The target was [ribosomal protein bS18]-alanine N-acetyltransferase from Microbulbifer.

Target sequence: MSADDIAAVHTNEILAYSHPWTQDVFHDCLTNGCSCLVAETDNKIVGHGIMSAPFGQARIFNICIAPQWQGRGFGRLMVEHMLDVGRKYGAQIAFLEVRPSNVNAIRLYKSIGFSEVGRRRNYYPAEDSREDAIVMALPLTSGTAGFCSALRPRC

Starting nanobody (numbered sequentially, not by an antibody scheme): QVQLVESGGGLVQAGGSLRLSCAVSGRTSNILGVGWFRQAPGKEREFVATIIRVINFTLYADSVKGRFTISRDTAKNMVFLQMNSLKIEDTALYYCAVILRGYYGLIDSAESMDYWGQGTQVTVSS

The predicted pose of the binder on its target:
């Protein structure tokens, strides 16, 4: 992601979320040592992700797939790429937060191997109230499982 | 509200072993993880090990890696620190601590801990 990408990133962000990040937040992430990622096809930004990996602990702050590109596997590819970035920074564990109401995201994260490890009460804004955040975690260096892990290349 | 009680400290000869226990009681349903820290006289509190409760992920300080093992009893609210090949420099007051609030801060930082025990003394003699 570069500064020239932020307008398109922000357009996707406001279409995907009821409480979107602002352009200024994306600019701050670019200047403050975050890994700011975009996924592209045919010179179109289809999604973005914001993360950091300080002191061997990766944190995924924002993941967005543009609505017209959702349901096509790009969410999984984005998360897997962000985990690879975390591994390259030496991260041993990844954390993220998700709304309990976002059942599709939770299903995706569980299928990748994330587990719920905690909750933050009333973290997210909602229409007439607030919604909890589910905290999920994935070990990045756990178990070089034996020869036949489900997510491995063919033997 | 969470209460923590450490036990298993004592005097041990260099090269020996001890097992510390941390009994965790109160509102335990929101515990993300349990850590062990130590403080020698005149020194700052130092990270030893953390376990993330649900996934059993463990993290160790470099100074204890390969010698110390953190574990939990899944049937009890107990966390253990098995300390092998003890050295004189392992002499300290050992604390257990809990993280309740999701992923705020680093899991190996004292500032991220929400509750602390009183500590148990470990003394390693030559």

All structures and binding outcomes described here were computed, not measured.

## Trial 1: positions 32 and 54

The substitutions Leu32→Glu in the nanobody's CDR1 and Val54→Ser in CDR2 replaced two side chains that rested on target Val117. The pair was predicted to weaken binding relative to the starting design, which remained the reference. The variant could not be placed reliably, perhaps because polar groups made poor partners for the nonpolar valine.

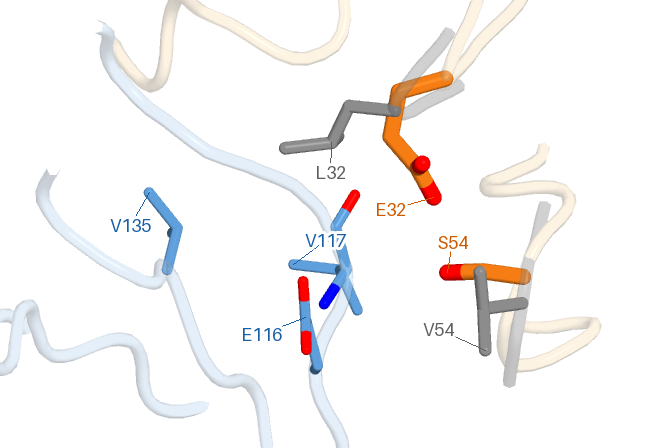
Leu32→Glu and Val54→Ser near target Glu116, Val117 and Val135, with old side chains gray, new ones orange and target residues blue. The close-ups each come from a single predicted structure, whose polar contacts are dashed; the text counts only contacts that most of the models share.

## Trial 2: positions 32 and 107

Leu32→Tyr altered the same Val117 contact, while Ile107→Phe changed a CDR3 residue that touched target Phe95 and made a backbone hydrogen bond to target Gln57. The predicted effect was negative. No dependable binding mode emerged; either aromatic ring may have been too bulky.

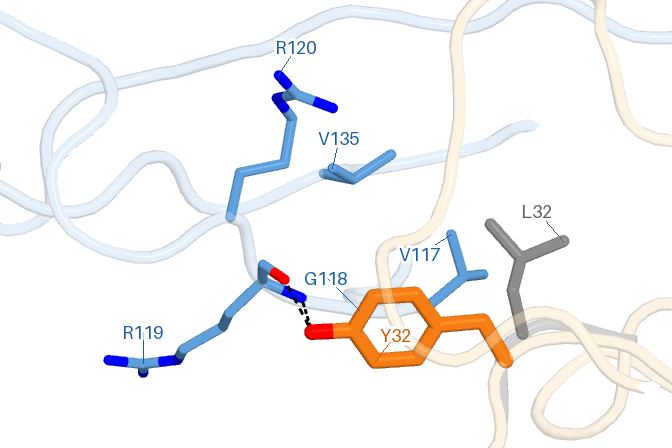
Leu32→Tyr beside target Val117, Gly118, Arg119, Arg120 and Val135.

## Trial 3: positions 32 and 105

Leu32→Ile, against target Val117, was paired with Gly105→Glu, where the backbone hydrogen-bonded to target Arg59. This combination was predicted to be deleterious, and the modelled complex was uncertain. Although glutamate can pair with arginine, the loop may have relied on glycine's small size or flexibility.

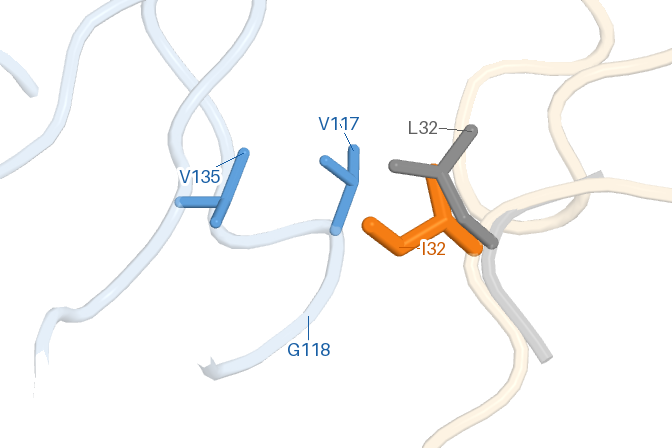
Leu32→Ile near target Val117, Gly118 and Val135.

## Trial 4: positions 52 and 107

Ile52→Lys and Ile107→Tyr replaced isoleucines lying against target Val117 and Phe95, respectively. Together they were predicted to weaken binding. New contacts could not be assigned, but a charge near a nonpolar surface and crowding by the ring were both plausible costs.

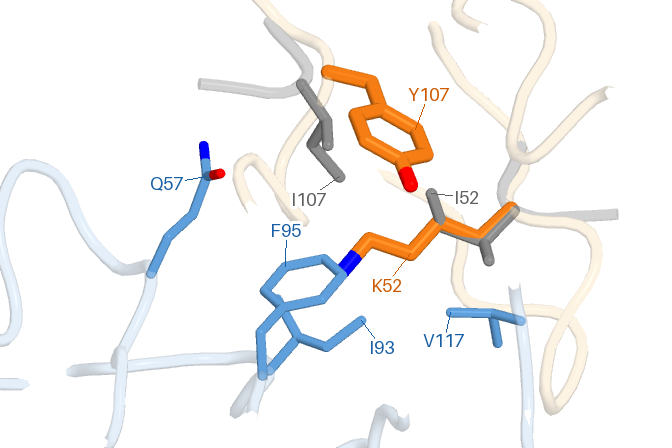
Ile52→Lys and Ile107→Tyr, overlaid on the reference pose, with target Gln57, Ile93, Phe95 and Val117.

## Trial 5: positions 104 and 107

Tyr104→Leu removed a ring that leaned on target Arg120, and Ile107→Leu reshaped the side chain touching target Phe95. The pair was predicted to be beneficial, and the variant became the reference.

Leu104 formed a backbone hydrogen bond to target Arg59. Leu107 kept isoleucine's interactions and also nestled against target Gln57, while binder Ile52 lost contact with Val117. Moving the branch point of residue 107 away from the backbone may have improved the fit, although neither substitution was tested alone.

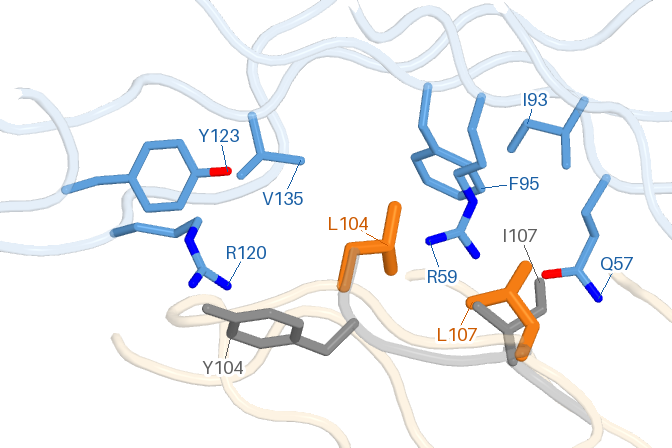
Tyr104→Leu and Ile107→Leu among target residues including Gln57, Arg59, Phe95 and Arg120.

## Trial 6: positions 103 and 107

Tyr103→Ile changed a residue that only grazed target Glu97, and Leu107→Gln replaced the leucine against target Gln57 and Phe95. The predicted effect was strongly negative, with no credible bound arrangement. Loss of nonpolar packing at 107 was a possible cause, though position 103 could also have contributed.

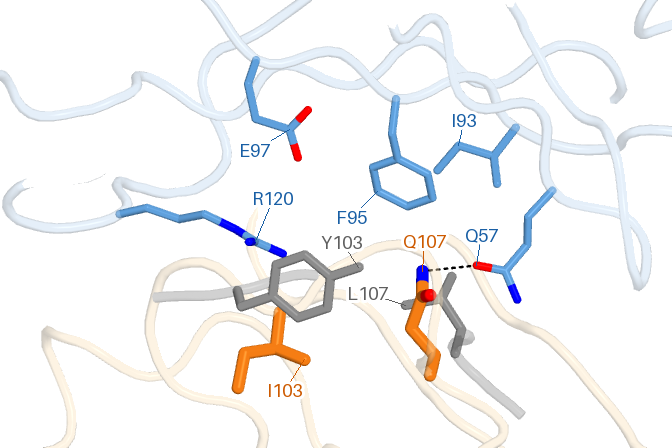
Tyr103→Ile and Leu107→Gln near target Gln57, Ile93, Phe95, Glu97 and Arg120.

## Trial 7: positions 59 and 107

Leu59→Trp enlarged a binder residue in marginal contact with target Gln57 and Gln92, and Leu107→Phe enlarged the one against Gln57 and Phe95. They were predicted to weaken binding greatly. The variant's placement was unresolved, as with the earlier aromatics at 107, suggesting limited room there.

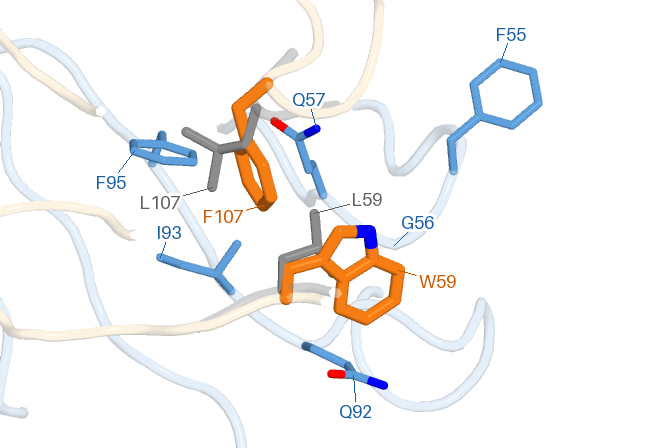
Leu59→Trp and Leu107→Phe beside target residues including Gln57, Gln92, Ile93 and Phe95.

## Trial 8: positions 54 and 106

Val54→Lys and Leu106→Tyr changed residues touching target Val117 and Gln57, respectively. The predicted effect was positive, and both were carried forward.

Tyr106 spread across target Pro54, Phe55, Gln57 and Arg59, a surface that probably suited a broad, flat ring. Lys54 still met target Val117, plausibly through the hydrocarbon part of its side chain, and binder Ile52 regained contact with that valine.

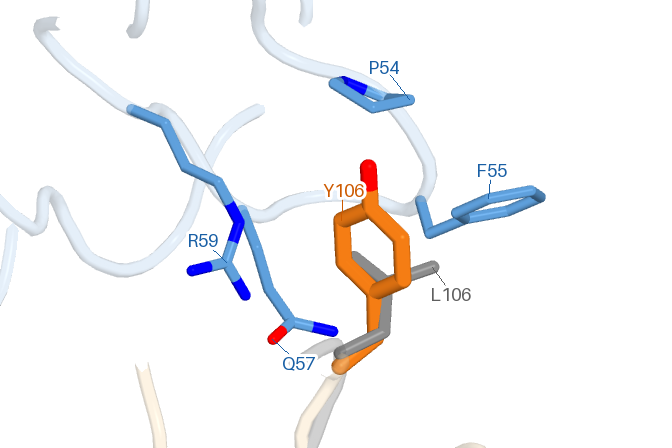
Leu106→Tyr with target Pro54, Phe55, Gln57 and Arg59.

## Trial 9: positions 101 and 108

Arg101→Ile replaced a residue that scarcely reached target Arg120, and Asp108→Asn one that hydrogen-bonded to target Gln57. These substitutions were predicted to strengthen binding greatly and entered the reference.

Ile101 lay along the target strand at Val117, Gly118 and Arg119, although binder Ile52 again left Val117. Asn108 kept the Gln57 bond and added one to the backbone of target Phe55. The gain may have reflected nonpolar packing, removal of a positive charge near target arginines, or the amide's ability to donate a hydrogen bond, which a carboxylate lacks.

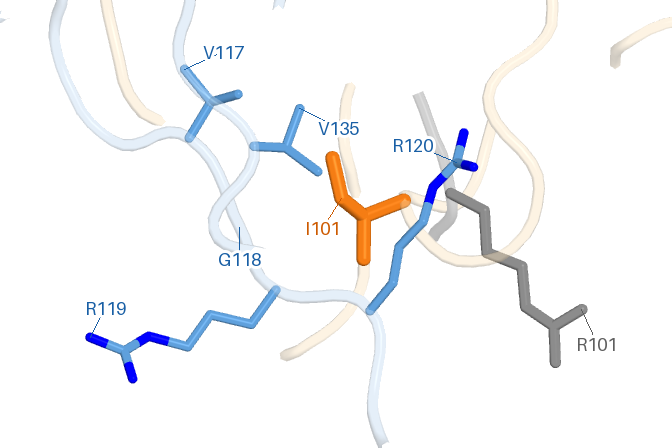
Arg101→Ile alongside target Val117, Gly118, Arg119, Arg120 and Val135.

## Trial 10: positions 33, 56, 102 and 109

This trial combined Gly33→Ala, Asn56→Pro, Gly102→Gln and Ser109→Gln. Of the old residues, only Gly102 made a persistent contact, a backbone hydrogen bond to target Arg120. The set was predicted to be beneficial, and all four were retained.

Gln102 preserved that bond, lay against Arg120 and hydrogen-bonded to the backbone of target Arg121. Gln109 reached target Phe55, and binder Leu104 gained contact with target Glu97. The long glutamines may have helped by extending the interface; Ala33 and Pro56 made no lasting contacts, so any contribution from them was probably indirect.

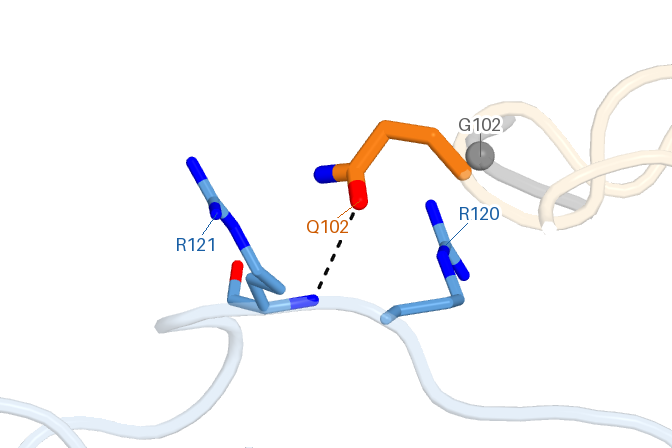
Gly102→Gln next to target Arg120 and Arg121.

## Trial 11: positions 56, 102, 103 and 106

Pro56→Asp, Gln102→Asp, Tyr103→Asp and Tyr106→Phe were introduced together. Pro56 had no steady partner, Gln102 engaged target Arg120 and Arg121, Tyr103 brushed Arg120, and Tyr106 covered the patch around target Phe55. The set was predicted to be neutral, leaving the reference unchanged.

Phe106 covered the same patch, Asp102 kept only the backbone bond to Arg120, and the other aspartates made no stable contacts. Attraction to nearby target arginines might have offset the lost interactions.

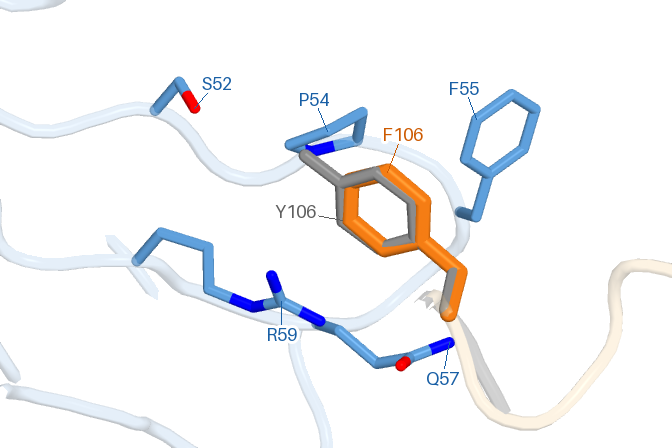
Tyr106→Phe with target Ser52, Pro54, Phe55, Gln57 and Arg59.

## Trial 12: positions 52 and 107

Ile52→Leu changed a residue that by now touched target Phe95. Leu107→Asp replaced one that met target Gln57 through both side chain and backbone. The pair was predicted to be highly deleterious, and no trustworthy complex was obtained. Stripping water from a carboxylate at a site suited to leucine was a likely penalty, though Leu52 may have added to it.

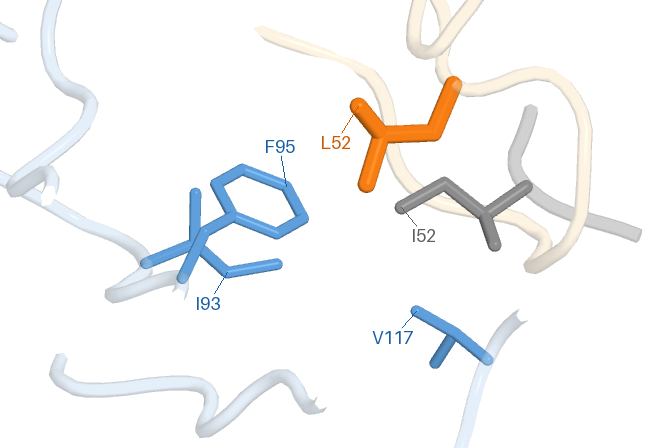
Ile52→Leu near target Ile93, Phe95 and Val117.

## Trial 13: positions 102 and 104

Gln102→Asp, beside target Arg120 and Arg121, accompanied Leu104→Phe, where leucine touched target Phe95, Glu97 and Val135. Predicted binding was essentially unchanged, and neither was adopted.

Asp102 again held only its backbone bond. Phe104 kept the backbone bond to target Arg59 and traded packing against Glu97 for Arg59. Binder Leu32 lost target Phe95 and Ile101 lost target Val117, so gains and losses may have balanced.

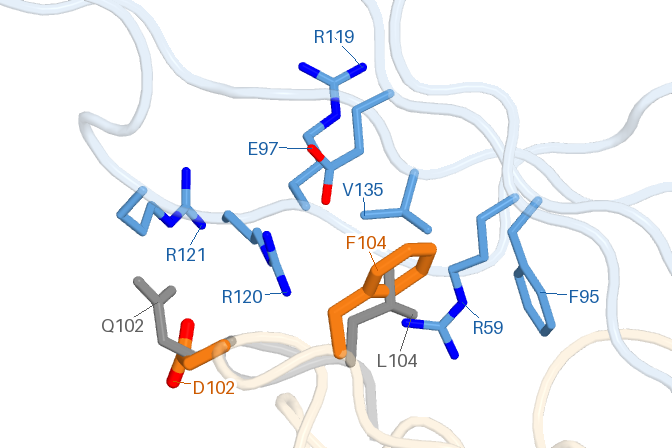
Gln102→Asp and Leu104→Phe among target residues including Arg59, Phe95, Glu97, Arg120 and Val135.

## Trial 14: positions 55 and 59

Ile55→Tyr replaced a side chain against target Val117 and Pro139, and Leu59→Asp one that lightly touched target Gln57 and Gln92. The predicted effect was negative.

Tyr55 added target Ser115 to its partners, while Asp59 only grazed Gln92. Binder Lys54 and Ile101 lost Val117, however, and Phe57 lost Pro139, suggesting that the larger ring displaced its neighbours.

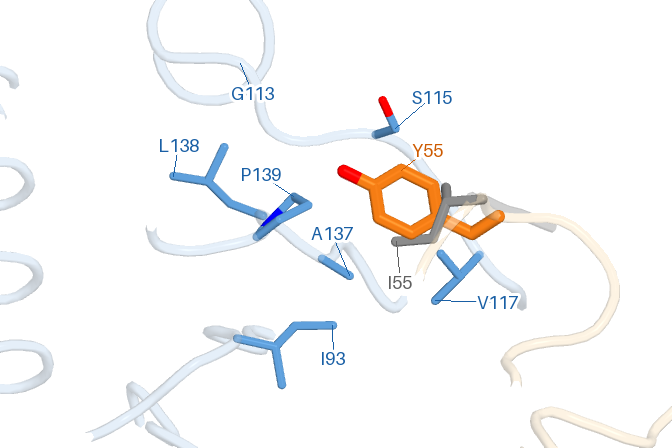
Ile55→Tyr near target residues including Ser115, Val117 and Pro139.

## Trial 15: positions 102 and 106

Gln102→Asp and Tyr106→Phe were tested as a pair, at the contacts with target Arg120 and Arg121 and with the Phe55 patch. They were predicted to be neutral and were not kept. Their contacts matched those in trial 11, suggesting that the ring at 106 mattered more than its hydroxyl.

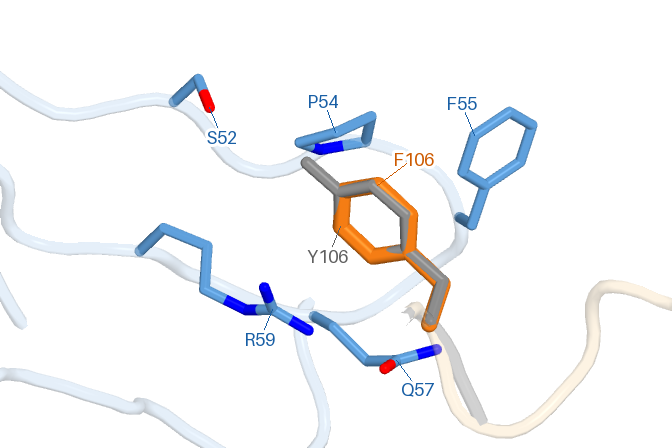
Tyr106→Phe beside target Ser52, Pro54, Phe55, Gln57 and Arg59.

## Trial 16: positions 57 and 107

Phe57→Trp enlarged the binder ring lying on target Gln92, Ile93 and Pro139, while Leu107→Ala shortened the side chain against target Gln57. The combination was predicted to weaken binding.

Trp57 kept its partners and added a hydrogen bond to the Gln92 backbone. Ala107 retained only its backbone bond, and binder Leu104 lost target Phe95. The lost packing apparently outweighed the new bond.

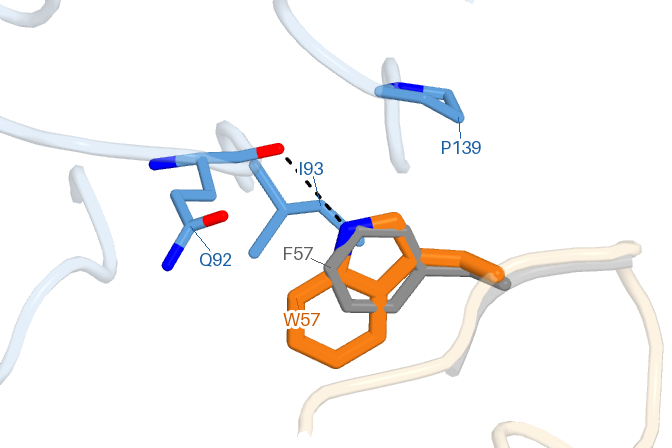
Phe57→Trp with target Gln92, Ile93 and Pro139.

## Trial 17: positions 32, 52, 105 and 108

Leu32→Ile and Ile52→Leu changed two residues on target Phe95. With them, Gly105→Asn altered the residue backbone-bonded to target Arg59, and Asn108→Glu the one bonded to target Phe55 and Gln57. The predicted effect was strongly negative.

Ile32 kept only target Val117, Leu52 merely brushed target Ile93, and Glu108 touched Phe55 without either hydrogen bond. Asn105 held its bond, but the backbone of binder Leu104 switched from Arg59 to target Arg120. Ile101 left Val117 and also bonded to Arg120, while Gln102 lost its bond there. CDR3 appeared to have shifted, though no single substitution could be blamed.

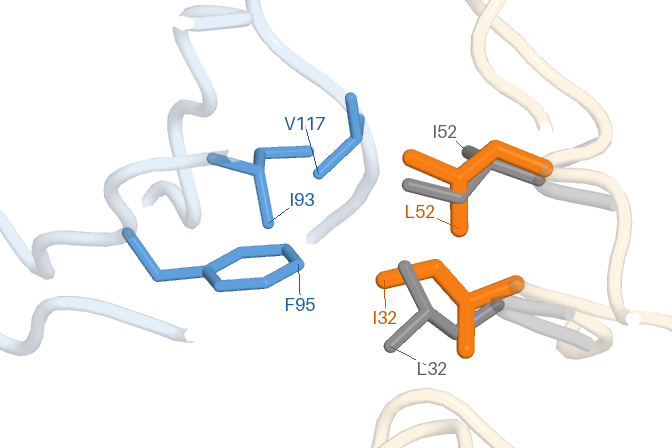
Leu32→Ile and Ile52→Leu near target Ile93, Phe95 and Val117.

## Final design and target preferences

The best design came from trial 10 and was predicted to bind far more strongly than the start. It carried Gly33→Ala, Val54→Lys, Asn56→Pro, Arg101→Ile, Gly102→Gln, Tyr104→Leu, Leu106→Tyr, Ile107→Leu, Asp108→Asn and Ser109→Gln.

Final sequence: QVQLVESGGGLVQAGGSLRLSCAVSGRTSNILAVGWFRQAPGKEREFVATIIRKIPFTLYADSVKGRFTISRDTAKNMVFLQMNSLKIEDTALYYCAVILIQYLGYLNQAESMDYWGQGTQVTVSS

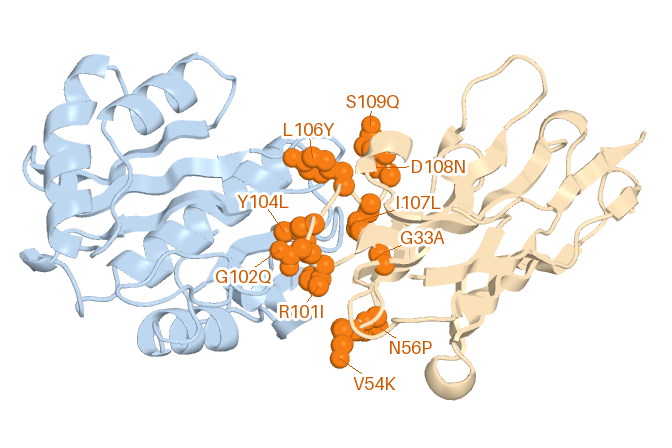
The final complex, with the target pale blue, the nanobody pale orange and substituted side chains as orange spheres.

The predictions favored nonpolar cover for target Ile93, Phe95, Val117, Val135 and Pro139. This came from aliphatic side chains at binder positions 32, 52, 55, 101 and 104, together with Phe57 and probably the stem of Lys54. They also favored a CDR3 backbone bonded to target Gln57, Arg59 and Arg120, with glycine at 105, an aromatic ring at 106, leucine at 107 and an amide at 108. Glutamines at 102 and 109 extended the interface, although positions 102 to 104 tolerated some change.

The predictions disfavored variants with aromatic, polar or very small residues at 107, larger rings at 55 or 57, or replacements of binder Leu32, Ile52, Leu59 or Gly105. Because substitutions were always combined, these preferences for individual positions remained inferences.